# Fitting an antibody to a helix and loop of a MazG-like protein

How does an antibody grip a surface that is both greasy and charged? This site, on a MazG-like NTP pyrophosphohydrolase domain from Bacilli, mixes aromatic rings with acids and an arginine where a helix runs into a loop. Covering the rings sheds water favorably, but any polar group buried along the way needs a new partner.

Target sequence: MSNLKDHQAWLKEFYEGRGWYQYPTFIHLNFVTEEVGELSRAVRTLEIGRDHPGEAKKTHEELMDNLEEELADVLDQVLMISSKYDVNPETLLKRSEVKLTKRFKPLEKSVTSSSKI

Starting antibody Fv: VH: EVQLQESGPSLVKPSQTLSLTCSVTGDSKTSYKYSWIRKFPGNKLEYMGYIFDNGITDYHPSLKSRISITRDTSKNQYYLQLNSVTTEDTATYYCASGVLRVWGAGTTVTVSS VL: DIVLTQSPATLSVTPGDSVSLSCRASQSVLTNLHWYQQKSHESPRLLIKYAKELMSGIPSRFSGSGSGTDFTLSINSVETEDFGMYFCQQNTDGRVTFGGGTKLEIK

Co-folded model of the target and the binder:
């Protein structure tokens, strides 16, 4: 499994080499929006878009390859914004885990107790 | 920390191929590419090209027809070949890592009959 | 290609003088402009990245300023160890170019 921290560092250097890292953060946020749009199109095509007027049909494999590409692009943009604010990817993962475990506690089904009741 | 050292011949005859080696020591998980740069007599610097850590290359357009950058990952070495050299290729040659933050010591190559 | 023009070509000073070196880009590079020092028989050393960010271990007498097309490297109270070549470098769109250099020499 690729280490997200290592990929974030690699990606920052790639962006620096292109002169892209120094763009203001609102530009990077615009990149996120663009990639989410591409991801949305990829999901729609895979799930419901069988016919496109004027375009050749794509195989399921080709659609999955494109979906993976768009997912990776969104992830990369999030990692770059995080880098601009010195946020480690592991911090993001931990924050999500803490939030979810606090919000959703284990339950005995009171429905099962009342219906088995 | 990354350290770089160039090696190769100091004298090459015109029309021959110049071949240089960049030896990389230390561990650089963050180095995404390695570049070759040369400094001409008169202190002019020219960026020649690079190779990414996945092997993909890109070259300065003026050199594209005669330059090749390759690597041997098992030896952690990067190579420059420059074909059909002329006296205009006389320079000090450097390799550098990443966004040019770490440079080798340089090796001077003279192209002369 | 973005051309970087450095001036003056040579700057002769006495230790203790303060100096400014100019780098002008043919089109905007935003803040993607970096400064290197190269002393005799040494490889280039990165002094300042992104126009004004001083690298670790570089004396505070060095500073950089500018954005877009006009950039300046300043040295307050030049020391004997500062003499050598200074180059600016840009990497917009991944295309690296260097300035022609300024030679800082003892008067």
């Amino acid at each position: 499994m690729s280490n997200l921290k290592d990929h974030q560092a690699w990606l920052k250097e790639f962006y620096e080499g292109r002169g892209w890292y120094q763009y203001p953060t609102f530009i990077h946020l615009n990149f996120v929006t663009e990639e989410v749009g591409e991801l949305s199109r990829a999901v729609r095509t895979l799930e419901i878009g069988r016919d496109h007027p004027g375009e050749a049909k794509k195989t399921h494999e080709e659609l999955m390859d494109n979906l993976e590409e768009e997912l990776a692009d969104v992830l990369d943009q999030v990692l770059m914004i995080s880098s601009k604010y010195d946020v480690n990817p592991e911090t993001l993962l931990k924050r999500s885990e803490v939030k979810l475990t606090k919000r959703f506690k284990p339950l005995e089904k009171s429905v099962t107790s009342s219906s088995k009741i | 920390e990354v350290q770089l050292q160039e090696s190769g011949p100091s004298l090459v005859k015109p029309s021959q191929t110049l071949s240089l080696t960049c030896s990389v020591t230390g561990d650089s998980k963050t180095s995404y590419k390695y570049s070759w740069i040369r400094k001409f007599p008169g202190n002019k610097l020219e960026y020649m090209g690079y190779i990414f850590d996945n092997g993909i290359t890109d070259y300065h357009p003026s050199l594209k027809s005669r330059i090749s950058i390759t690597r041997d990952t098992s030896k952690n070495q990067y190579y420059l070949q420059l074909n059909s050299v002329t006296t205009e290729d006389t320079a000090t040659y450097y390799c550098a890592s990443g966004v040019l933050r770490v440079w080798g010591a340089g090796t001077t190559v003279t192209v002369s009959s | 290609d973005i051309v970087l023009t450095q001036s003056p070509a040579t700057l002769s000073v006495t230790p203790g003088d303060s100096v400014s070196l100019s780098c002008r880009a043919s089109q905007s590079v935003l803040t993607n402009l970096h400064w290197y020092q190269q002393k005799s028989h040494e490889s280039p050393r990165l002094l300042i990245k992104y126009a004004k960010e001083l690298m670790s271990g570089i004396p505070s007498r060095f500073s950089g300023s500018g954005s877009g097309t006009d950039f300046t490297l300043s040295i307050n109270s030049v020391e004997t160890e500062d003499f050598g070549m200074y180059f600016c470098q840009q990497n917009t769109d991944g295309r690296v170019t260097f300035g022609g250099g300024t030679k800082l020499e003892i008067k």

The structures and outcomes here are a model's plausible but unverified predictions, not measurements. Numbering is sequential along each chain. Antibody residues are labeled heavy-chain or light-chain, and all others are the target's. Each variant was built on the best design so far, the incumbent.

1. The first variant combined heavy-chain Y32W/V99I with light-chain Y50K. Heavy-chain Tyr32 had rested on Trp10, Glu13 and Phe14, while heavy-chain Val99 and light-chain Tyr50 both met Glu16. With these mutations, predicted recognition deteriorated sharply. No reliable pose emerged. Lysine might seem a natural partner for Glu16, but it lacks the tyrosine ring that also lay against Gln22.

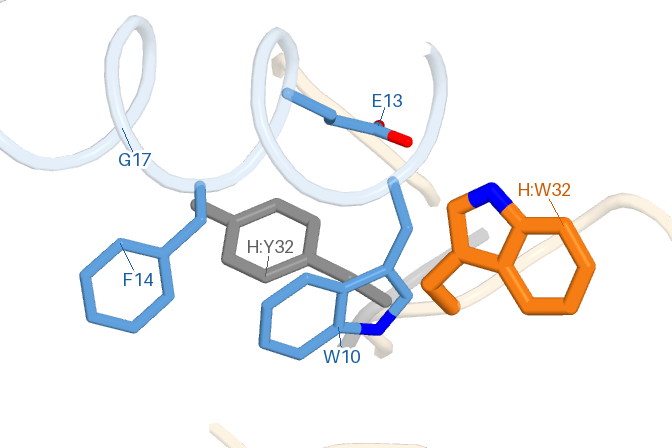
Heavy-chain Y32W on the incumbent's pose near Trp10, Glu13 and Phe14, with the old side chain gray, the new one orange and target residues blue. Here and below, any dashes link polar atoms that lie close in one sampled model; the discussion ignores those that don't recur across predictions.

2. Heavy-chain T30R/G55D, at positions with little or no contact, came with light-chain T31I, where threonine had hydrogen-bonded to Gln22. The predicted outcome for engagement was a loss. Neither new charge found a steady partner, and the isoleucine could only lean on Gln22. Losing that hydrogen bond may have contributed, though the cause was not isolated.

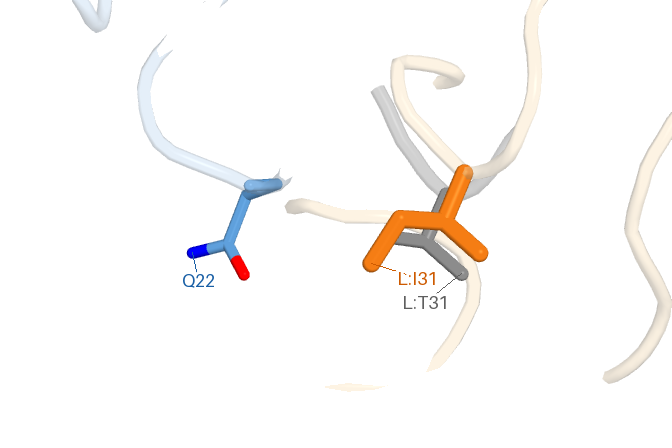
Light-chain T31I beside Gln22.

3. Heavy-chain T30V/S31N changed residues that grazed Glu13, and light-chain G94P replaced a glycine bonded backbone to backbone with Arg18. Relative to the incumbent, the set was likely very detrimental to binding. The model could not place the antibody confidently. Proline has no backbone NH and restricts the loop's shape, making it a reasonable suspect.

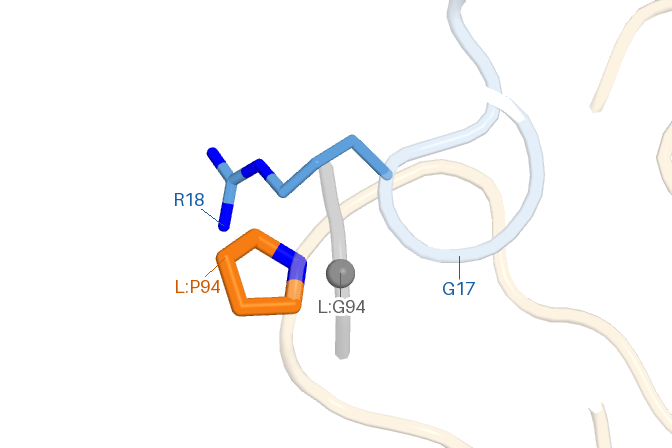
Light-chain G94P on the incumbent's pose, near Gly17 and Arg18.

4. Light-chain T31N/Y50G/G94Y altered residues that had hydrogen-bonded to Gln22, Glu16 and Arg18, respectively. In the model, these mutations hurt binding badly. No dependable pose was found. Stripping away the ring at light-chain position 50 could have left a gap, and tyrosine may not fit where the glycine sat.

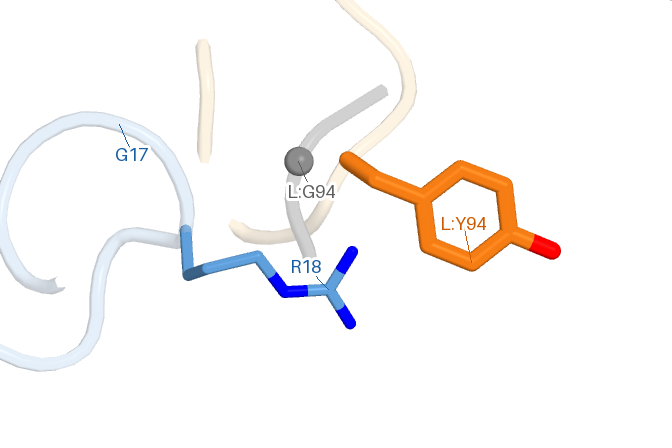
Light-chain G94Y on the incumbent's pose, near Gly17 and Arg18.

5. Heavy-chain Y32W/K33R enlarged the ring over Trp10, Glu13 and Phe14 and replaced a lysine with no steady contact. Once the pair was introduced, predicted recognition improved, and this variant became the incumbent. The tryptophan lay against Met1, Ala9, Trp10 and Glu13, the arginine reached Gly17, and both hydrogen-bonded to Glu13 through their backbones. The CDR-H1 loop apparently sat more snugly on the helix.

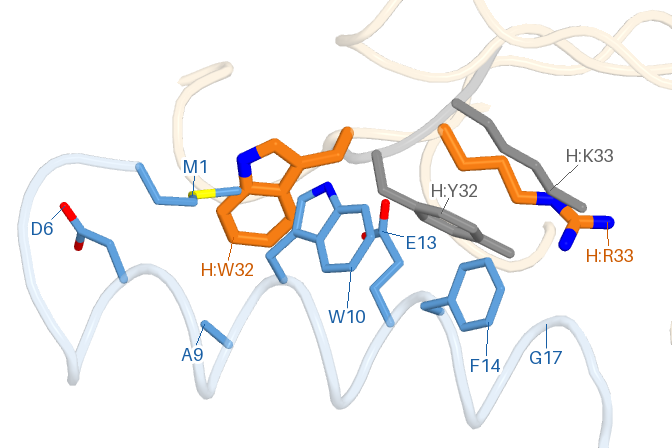
Heavy-chain Y32W/K33R with Ala9, Trp10, Glu13 and Gly17.

6. Heavy-chain F52I/V99Y changed a phenylalanine resting on Trp10 and Phe14 and a valine against Glu16 and Gly17. The computed outcome for engagement was a large loss. The pose became uncertain. Isoleucine probably matched the target's rings poorly, or tyrosine was too bulky so near the helix.

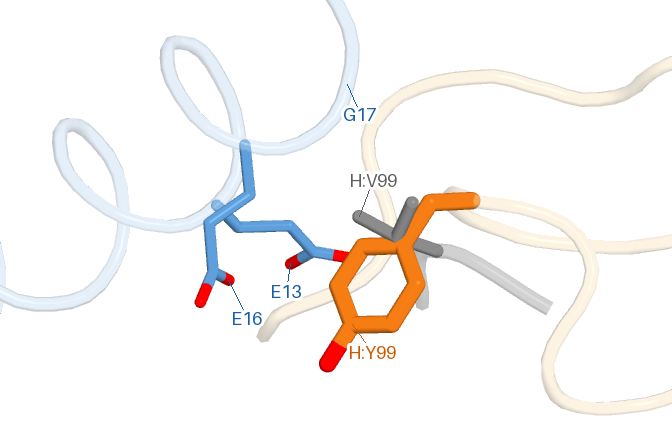
Heavy-chain V99Y near Glu13, Glu16 and Gly17.

7. Heavy-chain W32Y reverted the tryptophan that spanned Met1, Ala9, Trp10 and Glu13, while light-chain T31I removed the hydroxyl bonded to Gln22. The pair was likely neutral for binding, so the incumbent stayed. Tyrosine lost Met1 but kept the other contacts, including the backbone bond to Glu13, and isoleucine again leaned on Gln22. Either ring seemed adequate, and the threonine's hydrogen bond looked dispensable in this setting.

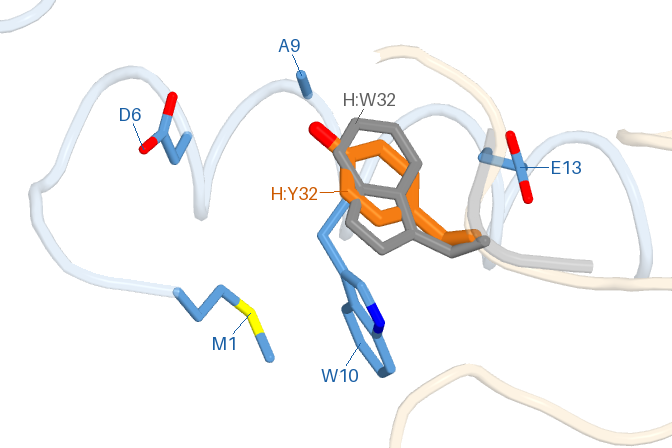
Heavy-chain W32Y with Met1, Ala9, Trp10 and Glu13.

8. Next came heavy-chain T30W/R33W/G98K. The threonine and glycine had only brushed Glu13, whereas the arginine had bonded to it through the backbone and touched Gly17. In the model, these mutations helped binding, and all were carried forward. Heavy-chain Trp30 covered Asp6 and Ala9, and heavy-chain Trp33 kept the backbone bond while spreading over Glu13, Phe14, Gly17 and Arg18. The lysine made little contact. Arg18 also gained a hydrogen bond from heavy-chain Tyr50 and a salt bridge with heavy-chain Asp58. Glycine leaves a helix surface open, which plausibly suited a broad ring, although no mutation was tested alone.

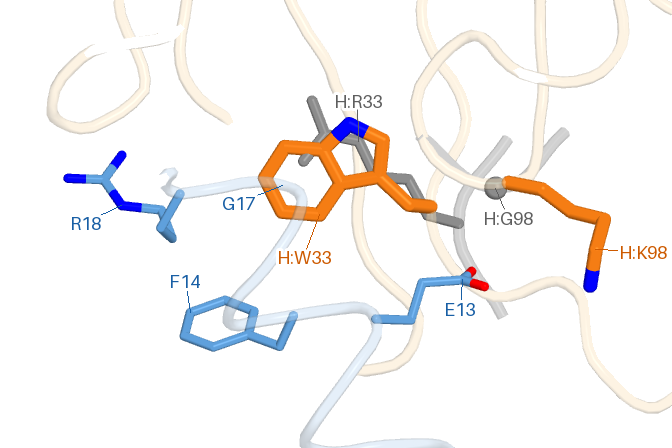
Heavy-chain R33W/G98K with Glu13, Phe14, Gly17 and Arg18.

9. Light-chain L30N/K52N/R95E replaced a leucine that grazed Tyr23 and basic residues with no steady contact. With these mutations, predicted recognition continued essentially unaltered, and the incumbent stood. None of the new side chains engaged the target, which probably explains why even a charge reversal mattered so little.

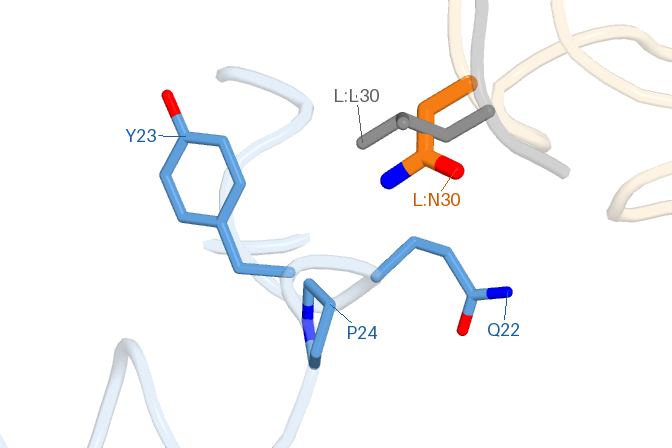
Light-chain L30N near Gln22, Tyr23 and Pro24.

10. Light-chain L30N/R95E again changed the leucine by Tyr23 and the unengaged arginine, this time keeping light-chain Lys52. The predicted outcome for engagement was no real change. Neither replacement found a partner. Heavy-chain Asn54 picked up contact with Trp10, and light-chain Asn32 with Gly19, without evident benefit.

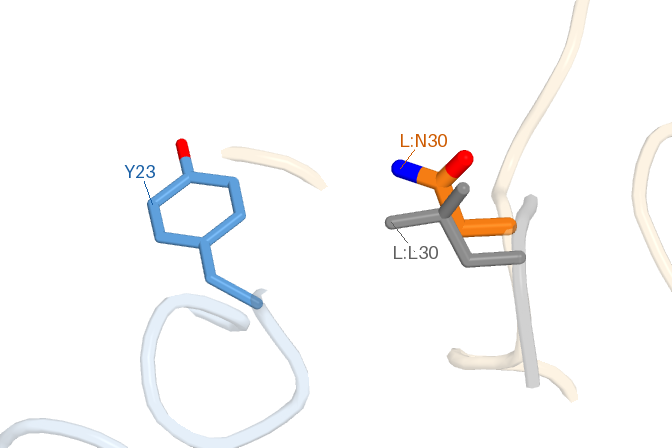
Light-chain L30N near Tyr23.

11. Heavy-chain D53Y/D58A/K98Y replaced the aspartate hydrogen-bonded to Trp10, the aspartate paired with Arg18, and the lysine skimming Glu13. The combination was likely strongly detrimental to binding. Heavy-chain Tyr53 still bonded to Trp10 and heavy-chain Tyr98 hardly touched Glu13, but the alanine could form no salt bridge. Heavy-chain Trp32 and Trp33 also lost their backbone bonds to Glu13, suggesting that the added bulk had nudged CDR-H1 out of place.

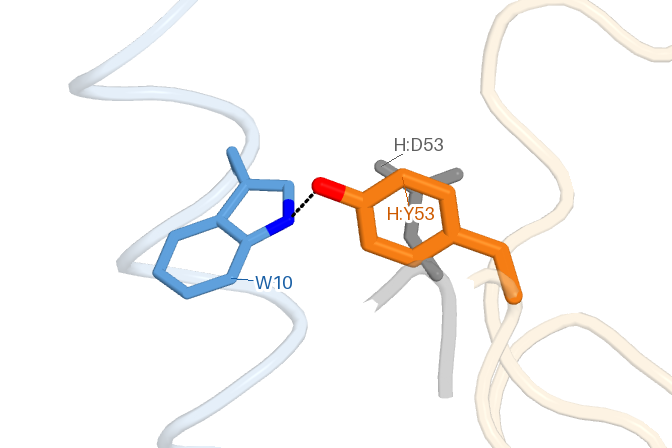
Heavy-chain D53Y beside Trp10.

12. Heavy-chain W30L/W33V shrank the rings lying along the helix from Asp6 to Arg18. Light-chain D93I replaced an aspartate that held Arg18 by both backbone and salt bridge and hydrogen-bonded to Trp20. In the model, this set hurt binding severely. The leucine and isoleucine barely reached the target, and the valine kept only Glu13. Lost surface coverage and lost polar pairing could both have contributed.

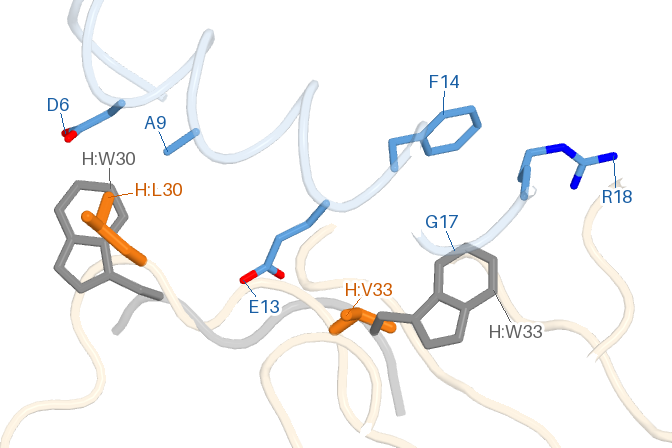
Heavy-chain W30L/W33V with Asp6, Ala9, Glu13, Phe14, Gly17 and Arg18.

13. Heavy-chain W30R/W32Y exchanged the tryptophan on Asp6 and Ala9 and the one on Ala9, Trp10 and Glu13. After these swaps, predicted recognition held about steady, so the incumbent remained. Tyrosine preserved its predecessor's contacts. Arginine lay on Ala9 and formed a salt bridge with Asp6, but also approached the positive Lys5, so attraction and repulsion may have roughly balanced.

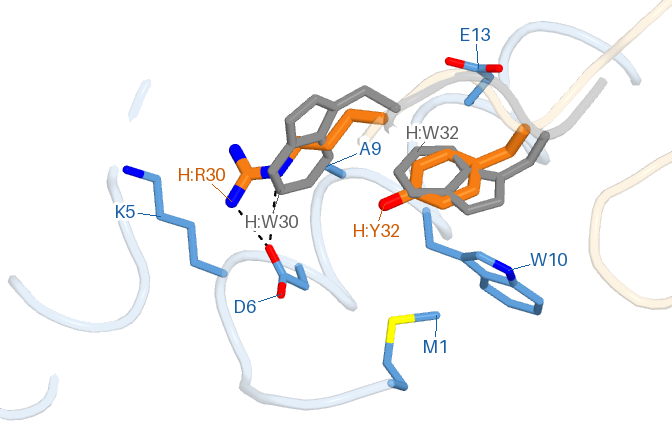
Heavy-chain W30R/W32Y with Lys5, Asp6, Ala9, Trp10 and Glu13.

14. Heavy-chain D53S shortened the partner of Trp10, and light-chain N32D changed an amide that bonded to the Gly19 backbone and touched Gln22. The predicted outcome for engagement was a steep loss. No convincing pose remained. Serine may have fallen short of Trp10, and aspartate, unlike asparagine, cannot donate a hydrogen bond to a backbone carbonyl.

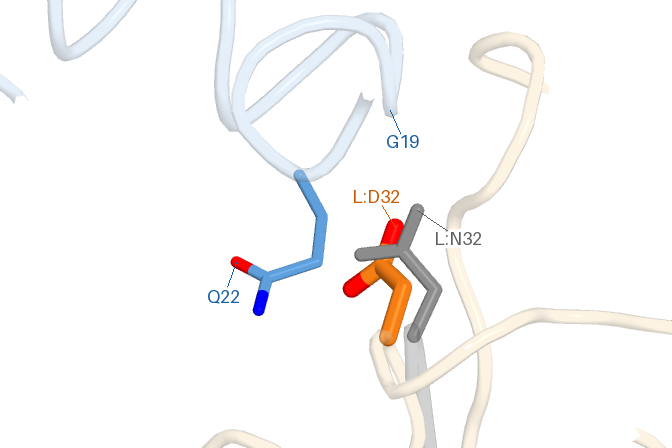
Light-chain N32D on the incumbent's pose, near Gly19 and Gln22.

15. Heavy-chain F52L/D58L replaced the ring on Trp10 and Phe14 and an acid paired with Arg18, while light-chain T92E altered a threonine that brushed Arg18. Together they were likely highly detrimental to binding. The model settled on no clear pose. As in variant 6, an aliphatic residue had replaced heavy-chain Phe52, hinting that the ring mattered, though other mutations accompanied it both times.

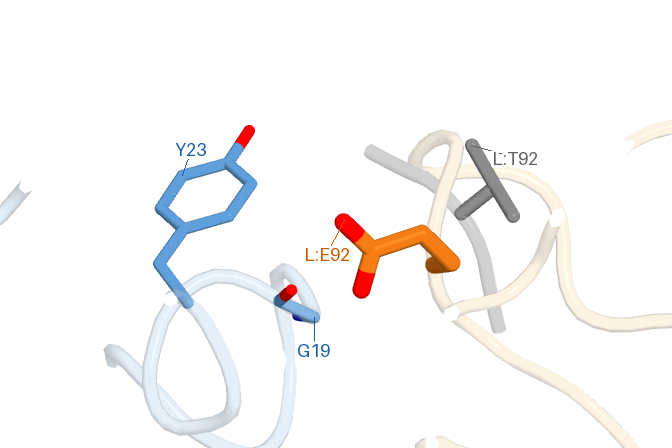
Light-chain T92E on the incumbent's pose, near Gly19 and Tyr23.

16. Light-chain L30N/K52N changed the leucine at the edge of Tyr23 and a lysine with no steady partner. In the model, the pair neither helped nor hurt binding appreciably. Both asparagines stayed free of the target. The salt bridge between heavy-chain Asp58 and Arg18 disappeared, so its loss alone probably did not explain variants 11 and 15.

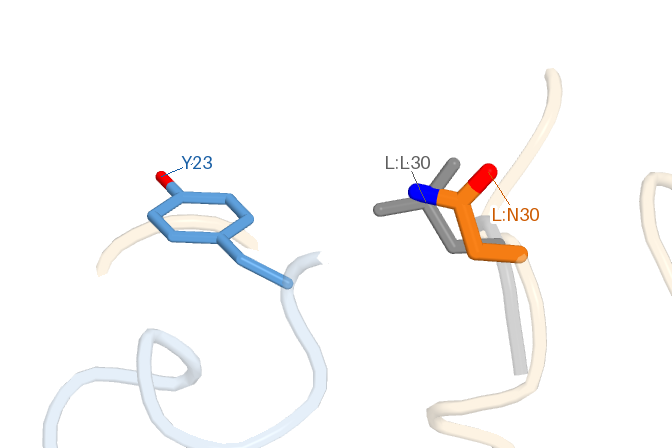
Light-chain L30N near Tyr23.

The best design overall was variant 8, carrying heavy-chain T30W/Y32W/K33W/G98K and the original light chain. Its predicted binding was far better than the start's, with moderate confidence in the modelled interface.

Final antibody Fv: VH: EVQLQESGPSLVKPSQTLSLTCSVTGDSKWSWWYSWIRKFPGNKLEYMGYIFDNGITDYHPSLKSRISITRDTSKNQYYLQLNSVTTEDTATYYCASKVLRVWGAGTTVTVSS VL: DIVLTQSPATLSVTPGDSVSLSCRASQSVLTNLHWYQQKSHESPRLLIKYAKELMSGIPSRFSGSGSGTDFTLSINSVETEDFGMYFCQQNTDGRVTFGGGTKLEIK

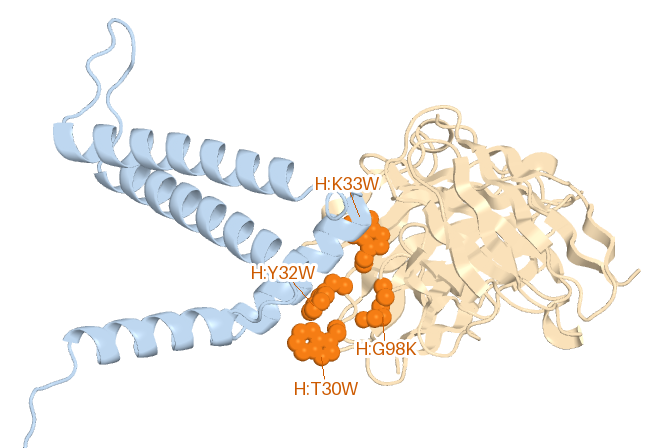
The final complex, with the target pale blue, the antibody pale orange and side chains that differ from the start as orange spheres.

What did this target want? Along the helix, the predictions favored broad side chains: tryptophan or arginine at heavy-chain 30, tryptophan or tyrosine at heavy-chain 32, and tryptophan at heavy-chain 33, with the backbones of the last two bonded to Glu13. They also favored keeping heavy-chain Phe52 and Asp53 against Trp10, and the compact heavy-chain Val99 by Gly17.

Toward the loop, the favored design relied on polar partners. Heavy-chain Arg101 and light-chain Tyr50 met Glu16, light-chain Asn32 and Asn91 bonded to exposed backbone, and light-chain Asp93 and Gly94 held Arg18 alongside heavy-chain Tyr50 and Asp58. Light-chain positions 30, 52 and 95 tolerated the substitutions tried.

Although the mutations always came in groups, the predictions argued against trading interface rings for smaller aliphatic side chains, crowding light-chain Gly94 or heavy-chain Val99, and removing the groups that paired with the target's backbone.